# A minibinder against the sheet of a Hymenobacter cupin

A tryptophan lay on the face of a beta sheet, its broad ring flanked by isoleucines and a methionine. It belonged to our target, a cupin domain-containing protein from Hymenobacter, possibly represented here by a single domain. The structures and binding outcomes we followed all came from a predictive model, not from measurement.

The target sequence: MDATFLVKVSEKDTEGRCVIFDTLRPEKVGPALHKHDNCDEWFQVLEGEFKFQAGEEIMRLKVGDTLLVPRGTAHAFVKTSEGAGRLIVMHQPAARMEEYFRTASKLKDQSVEGRRALAASYGTQFVGPALKPD

The starting binder, 82 residues long: MKSLKEEAYELAKKYGVKVDKPKNEKSEKYLLIEVFIVAIQILRKGLKDKEDEERVEKIARKVVEKLLSSDLFKKEKKKIKL

A model of the two together, with the target as the first chain:
Amino acid sequence: MDATFLVKVSEKDTEGRCVIFDTLRPEKVGPALHKHDNCDEWFQVLEGEFKFQAGEEIMRLKVGDTLLVPRGTAHAFVKTSEGAGRLIVMHQPAARMEEYFRTASKLKDQSVEGRRALAASYGTQFVGPALKPD
Amino acid sequence: MKSLKEEAYELAKKYGVKVDKPKNEKSEKYLLIEVFIVAIQILRKGLKDKEDEERVEKIARKVVEKLLSSDLFKKEKKKIKL
């Protein structure tokens, strides 16, 4: 996955109540279908257009659109527009997601087993394939 | 009745963050005001007494300042690459 996460608001800024990222998405790829056991996730499109899945629903979001994904809801997204895309992503509570992303960025073992074990230790479960941008 | 965006500007002002109205409704700062409203509503959940309210307001002010800062994206230590 080729993504950059800018920490706009750290979990330390909110005493763990939330964390806010600005994520830069240069390619038409996204995470595999996953769910968070321990936090709700909120999205806003800042740049570009994105295809999202939440539960079984497929939707297309453009600049200014928002989506709330409650904890336990399987979700995925992928940029569908040309050029770079940007999403605001908020987790509530922060659920150590900042730590998870930093640890994942440094993970030397990129095997499926290694990545999934790390995700699980932070409450994230992968449950299906990534979305195609089509 | 005030729109959601007008309410966001008033809330930012209440928390001491100056946000000029943008020339373009799709400007990054204008879009981020909606994020601020959601964040503030999350932070205000569960308020029970005056001390909790004061703590939440302090946190909310920090959130607004960091969220609306135009230079945060450029800071290397704030970036995580996956």

The binder's second helix lay across that tryptophan, target Trp42. Its third helix ran past target Val9, Asp13 and Glu15, and its terminal strand paired with the target's first strand. At each step, a script changed the binder, and the result was compared with the working design, the best one so far.

## The rim and the terminal strand

We began with E28I+K78E, which was predicted to be harmless but no improvement. Binder Glu28 had formed a salt bridge with target Arg86 while sitting near the like charge of Asp22. Isoleucine gave up both, perhaps an even trade. Position 78 bonded to target Val7 through the backbone, which glutamate did as well as lysine. The starting design stayed.

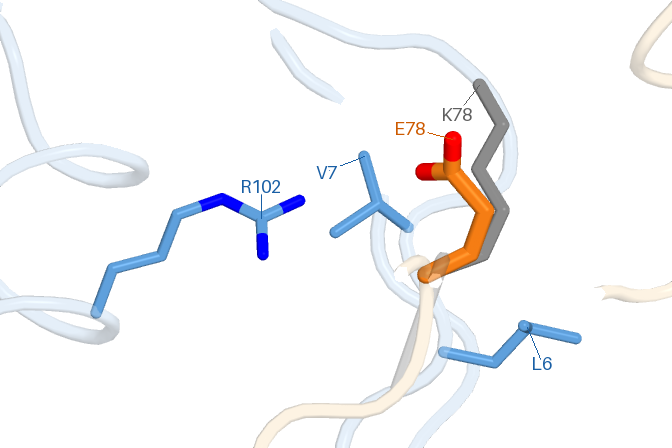
K78E beside target Leu6, Val7 and Arg102, with the old side chain gray, the new one orange and target residues blue. Only one of the repeated predictions is pictured each time, with dashes for its possible hydrogen bonds; only those that persist from model to model count as bonds in the text.

R55E+I80L came out far behind in the prediction. Binder Arg55 had made a salt bridge with target Glu15, and Ile80 had rested against target Val7, Phe101 and Arg102. The variant could not be placed reliably. Charge repulsion or a poorer fit in the strand could have been responsible.

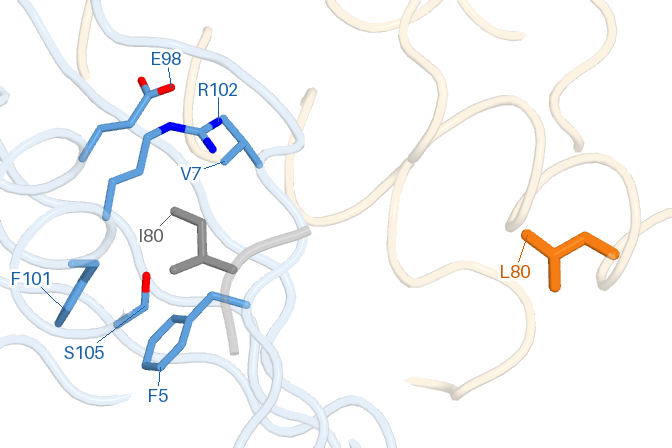
I80L, laid onto the earlier pose, near target Phe5, Val7, Phe101 and Arg102.

V35F+L67N+L82Y was predicted to be harmful. Binder Val35 had nestled among target Ile20, Trp42 and Ile88, Leu67 against Lys8, and Leu82 against Phe5 and Phe101. The model settled on no dependable arrangement, so crowding by the rings and the loss of a nonpolar contact both remained guesses.

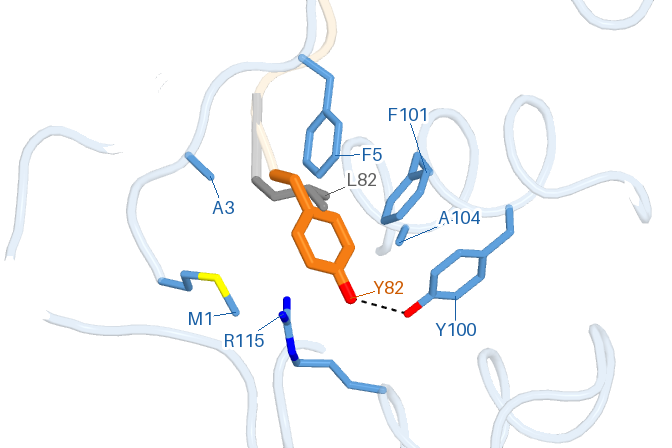
L82Y near target Phe5, Phe101 and Ala104.

## The second helix and the loops

K26N+I42V+S69E came out ahead in the prediction. Binder Asn26 touched target Val63, as lysine had, and position 69 still only grazed target Lys8, though glutamate may have suited that positive neighbor. The shorter binder Val42 kept target Gln92 but let go of Met90. With no clear new contact to credit, all three changes entered the working design.

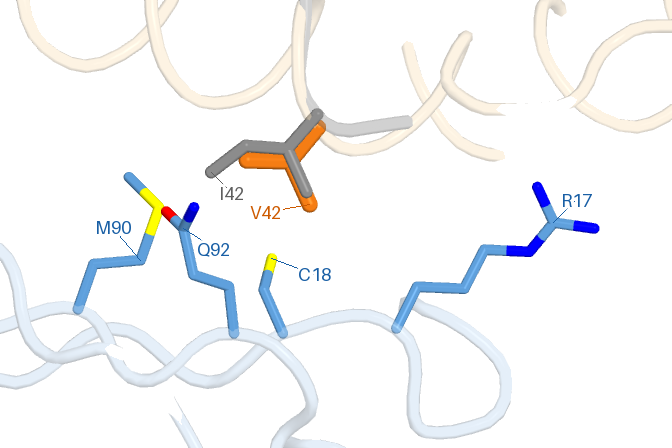
I42V among target Arg17, Cys18, Met90 and Gln92.

The prediction put V19I+V42F+L43F behind. Binder position 19 stayed clear of the target, Phe42 still met target Gln92, and Phe43 added Cys18 to the leucine's partners, Thr14 and Arg17. Elsewhere, binder Lys77 lost a hydrogen bond to target Arg102. The rings may have been too bulky for this partly polar edge, despite the extra contact.

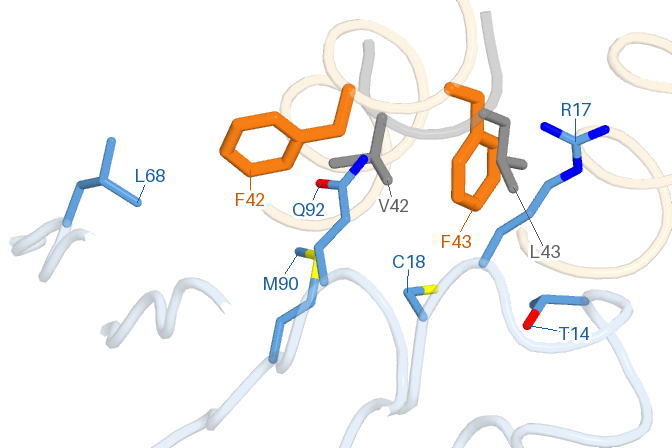
V42F and L43F near target Thr14, Arg17, Cys18 and Gln92.

N26M+V56L+K79R finished level in the prediction and was set aside. Binder Met26 kept target Val63, and position 56 still had no lasting contact. Where lysine had only brushed the target, Arg79 hydrogen-bonded to Thr4 and the backbone of Asp22. However, binder residues 77 and 78 lost their bonds to target Arg102 and Val7, possibly cancelling the gain.

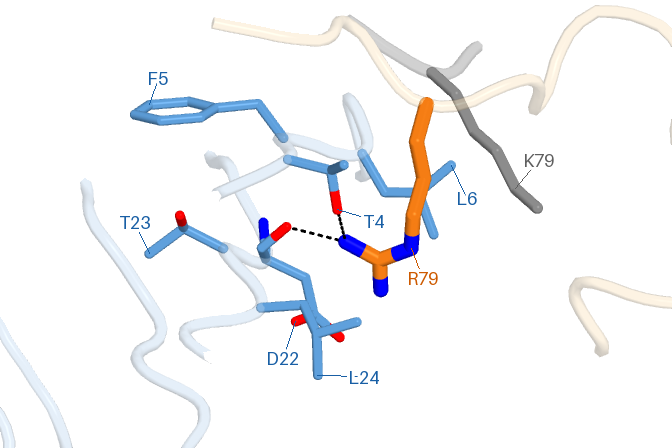
K79R beside target Thr4, Phe5, Leu6 and Asp22.

L11R+L72G was predicted to be helpful. Neither leucine had held a steady contact with the target, and neither did Arg11. Gly72 just brushed target Leu6, while its neighbor, binder Phe73, regained contact with that residue. A more flexible loop may have let the ring settle, although the first-helix change could also have contributed. Both were carried forward.

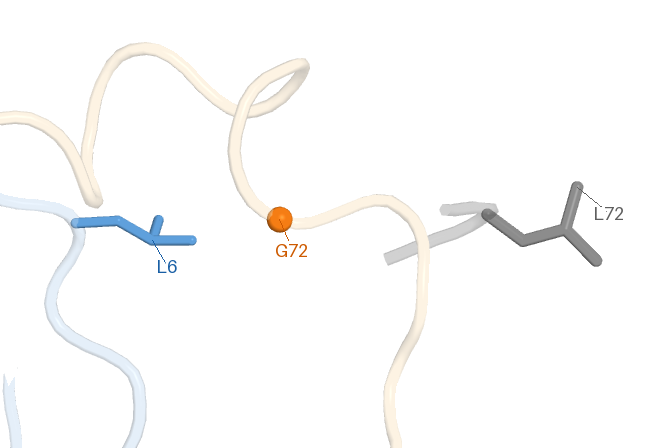
L72G near target Leu6, with the old binder laid onto the new pose.

## The third helix and the flanks of the sheet

With R55E+G72L, the design fell far behind in the prediction and had no reliable placement. Leucine at binder position 72 had been compatible with earlier models, so suspicion fell on R55E, common to two large setbacks. It replaced the salt bridge to target Glu15 with a likely repulsion between two acids.

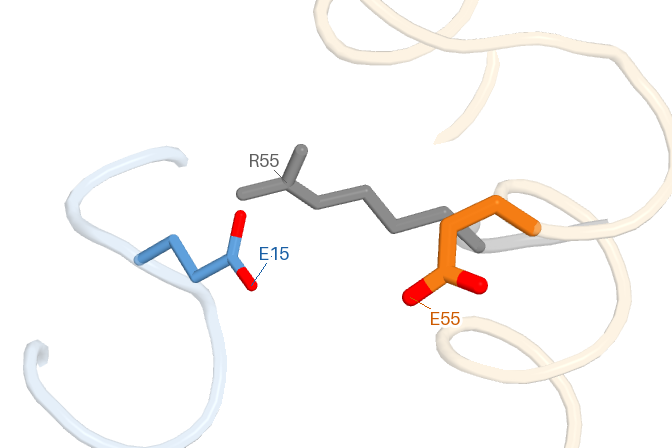
R55E, laid onto the earlier pose, near target Glu15.

L31N+K62R was predicted to be very harmful. Binder Asn31 kept the backbone hydrogen bond to target Gln44 but lost the leucine's contact with Leu46. Arg62 stayed against target Asp13 and added a bond to its backbone. Losing nonpolar cover over target Leu46 seemed the likelier cost, though neither change was tested alone.

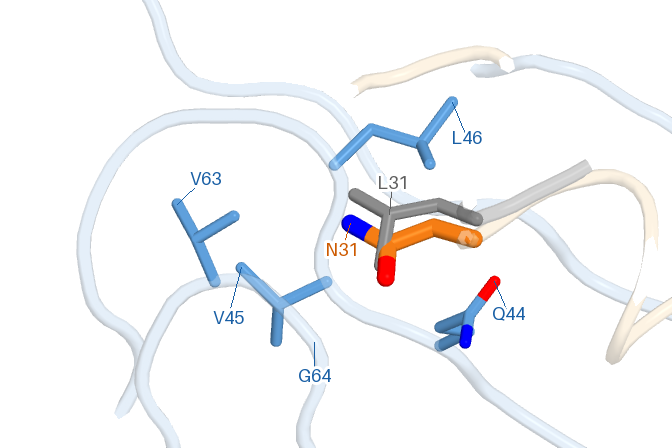
L31N beside target Gln44, Leu46 and Val63.

A39G+K81V also came out far behind in the prediction. Binder Ala39 had lightly touched target Ile20 and Met90, whereas glycine reached only Met90. Val81, like the lysine, skimmed target Ala3, Thr4 and Ser105. These small differences hardly explained the drop, though glycine could have weakened the second helix.

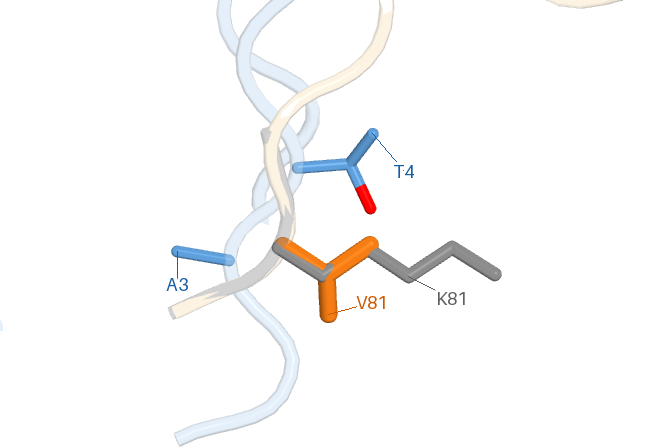
K81V near target Ala3 and Thr4.

For V63N+G72F, the predicted harm was large. Binder Val63 had made a nonpolar contact with target Val9, which asparagine would suit poorly, and phenylalanine brought bulk to a loop position beside target Leu6. The model could not position this variant with confidence, leaving either explanation open.

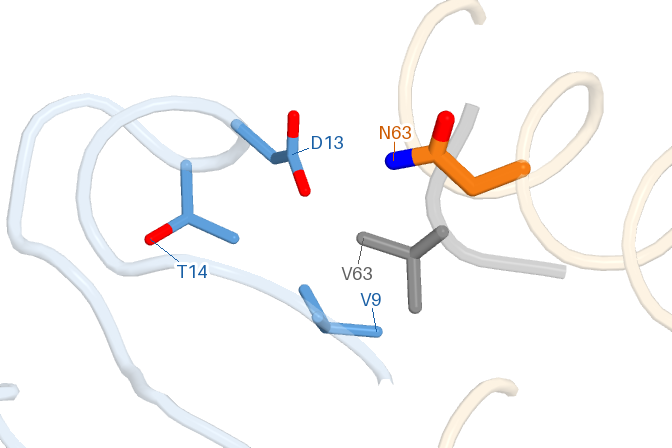
V63N, laid onto the earlier pose, near target Val9, Asp13 and Thr14.

L31N+V63Y landed far behind in the prediction too, again without a trustworthy complex. It replaced the binder's aliphatic partners for both target Leu46 and Val9. Asparagine and tyrosine at binder position 63 had now each accompanied a large loss, suggesting a preference for something compact and nonpolar, but L31N was a suspect here as well.

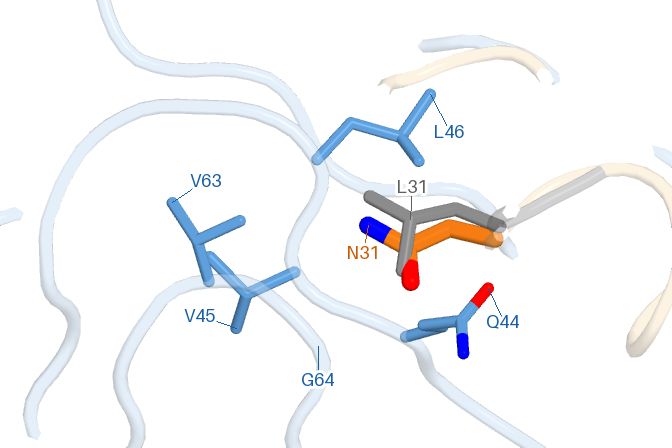
L31N near target Gln44, Val45 and Leu46.

## The strand entrance, the tryptophan patch and the first helix

K77E+K79V came out ahead in the prediction and joined the working design. Binder Glu77 kept the backbone hydrogen bond to target Arg102, and its charge plausibly suited that arginine better, although no salt bridge appeared. Val79 touched the target's first strand only lightly, where lysine had leaned on Thr4, but valine generally favors strand geometry. Binder Phe73 picked up target Thr4.

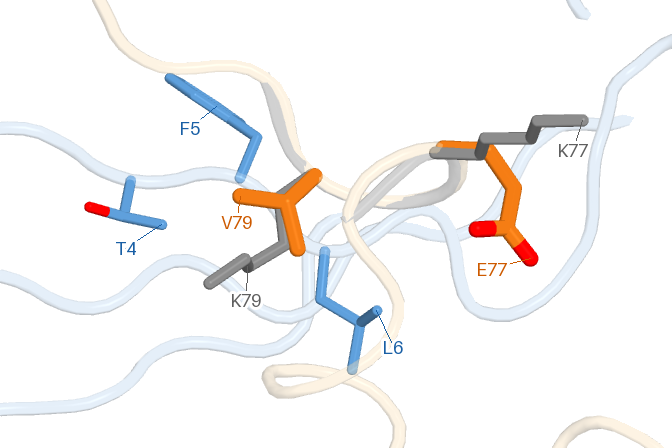
K79V and K77E, with target Thr4, Phe5 and Leu6.

The pair K29E+V35A was predicted to be harmless, without earning a place. Binder position 29 had no steady partner with either charge. Ala35 still touched target Trp42 but no longer reached Ile20 or Ile88, while binder Leu31 gained target Gly64. Apparently this spot did not have to be completely filled.

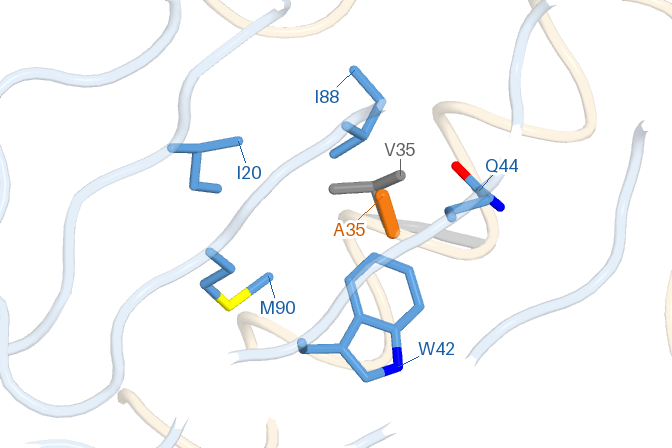
V35A among target Ile20, Trp42 and Ile88.

V35A+E76K likewise drew level in the prediction, and the working design stood. Binder position 76 stayed off the target, and Ala35 again retained only target Trp42. The same result with a different companion strengthened the case that alanine was tolerated.

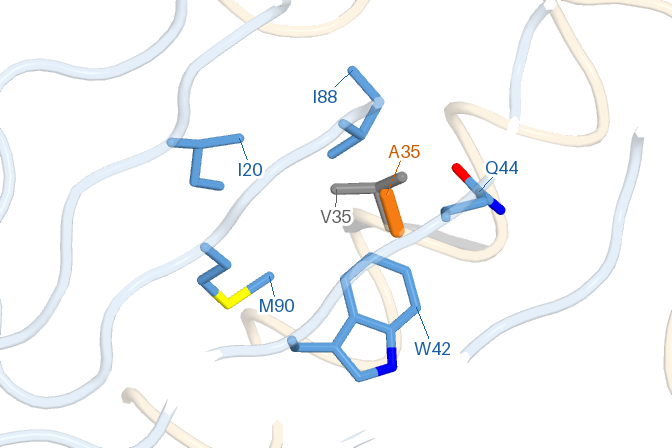
V35A near target Trp42, Ile88 and Met90.

K29E+V35A+L47A came out behind in the prediction. The first two changes had been harmless together, which singled out L47A in this setting. Yet binder position 47 had no steady target contact before or after. Binder Leu43 lost target Thr14 and Phe73 lost Leu24, so the loop leucine may have helped hold the binder in shape.

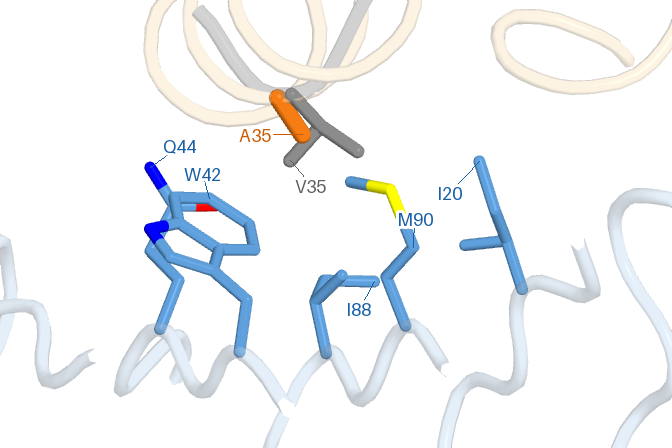
V35A beside target Ile20, Trp42 and Gln44.

A8G+Y9M+I40Y was predicted to be helpful and became the working design. None of these binder positions, old or new, made lasting contact with the target. Elsewhere, binder Leu31 gained target Gly64 and Glu28 no longer sat close to target Asp22, but Asp52 lost a salt bridge with target Arg17. Repacking within the binder was plausible, though the contacts did not settle the cause.

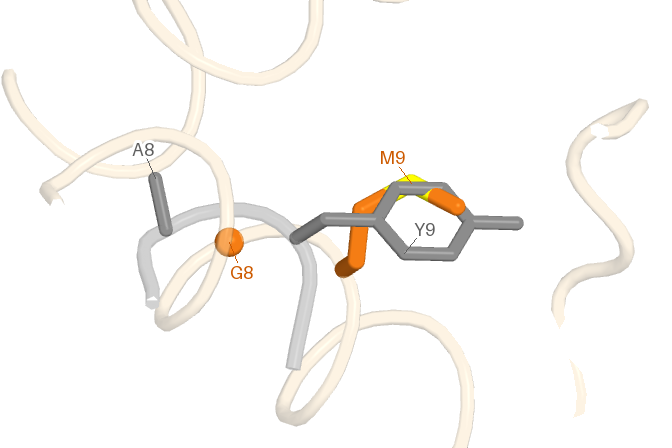
A8G and Y9M, with no target residue close enough to be drawn.

## The whole interface

That design was the best overall, far ahead of the start in the prediction and with a confidently modelled interface. It carried A8G, Y9M, L11R, K26N, I40Y, I42V, S69E, L72G, K77E and K79V.

Its sequence: MKSLKEEGMERAKKYGVKVDKPKNENSEKYLLIEVFIVAYQVLRKGLKDKEDEERVEKIARKVVEKLLESDGFKKEEKVIKL

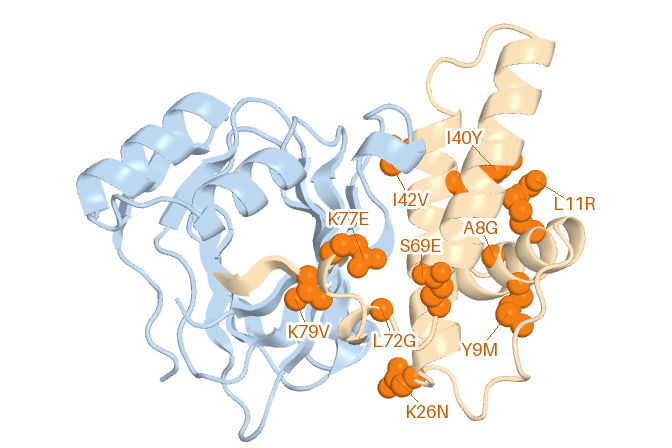
The final complex, with the target pale blue, the binder pale orange and side chains that differ from the start as orange spheres.

What did this target want from a binder? Across its sheet, the predictions favored modest nonpolar side chains: binder Leu31 and Leu32 against target Leu46, valine or alanine at 35 over Trp42, and Val38 and Ala39 against Met90. Along the third helix, they favored binder Val63 and Leu67 beside target Val9, with positive Arg55 and Lys66 facing target Glu15 and Asp13.

At the target's first strand, the favored arrangement was backbone pairing through binder positions 78, 80 and 82, with Ile80 and Leu82 against target Phe101 and binder Phe73 covering Leu6 and Leu24. Glycine at 72, glutamate at 77 and valine at 79 belonged to combinations with better predicted binding.

The predictions argued against an acid at binder position 55, asparagine at 31, asparagine or tyrosine at 63, glycine at 39 and aromatic rings at 35, 42 or 43, although each came with other changes. They also favored keeping binder Leu47, even without a steady target contact of its own.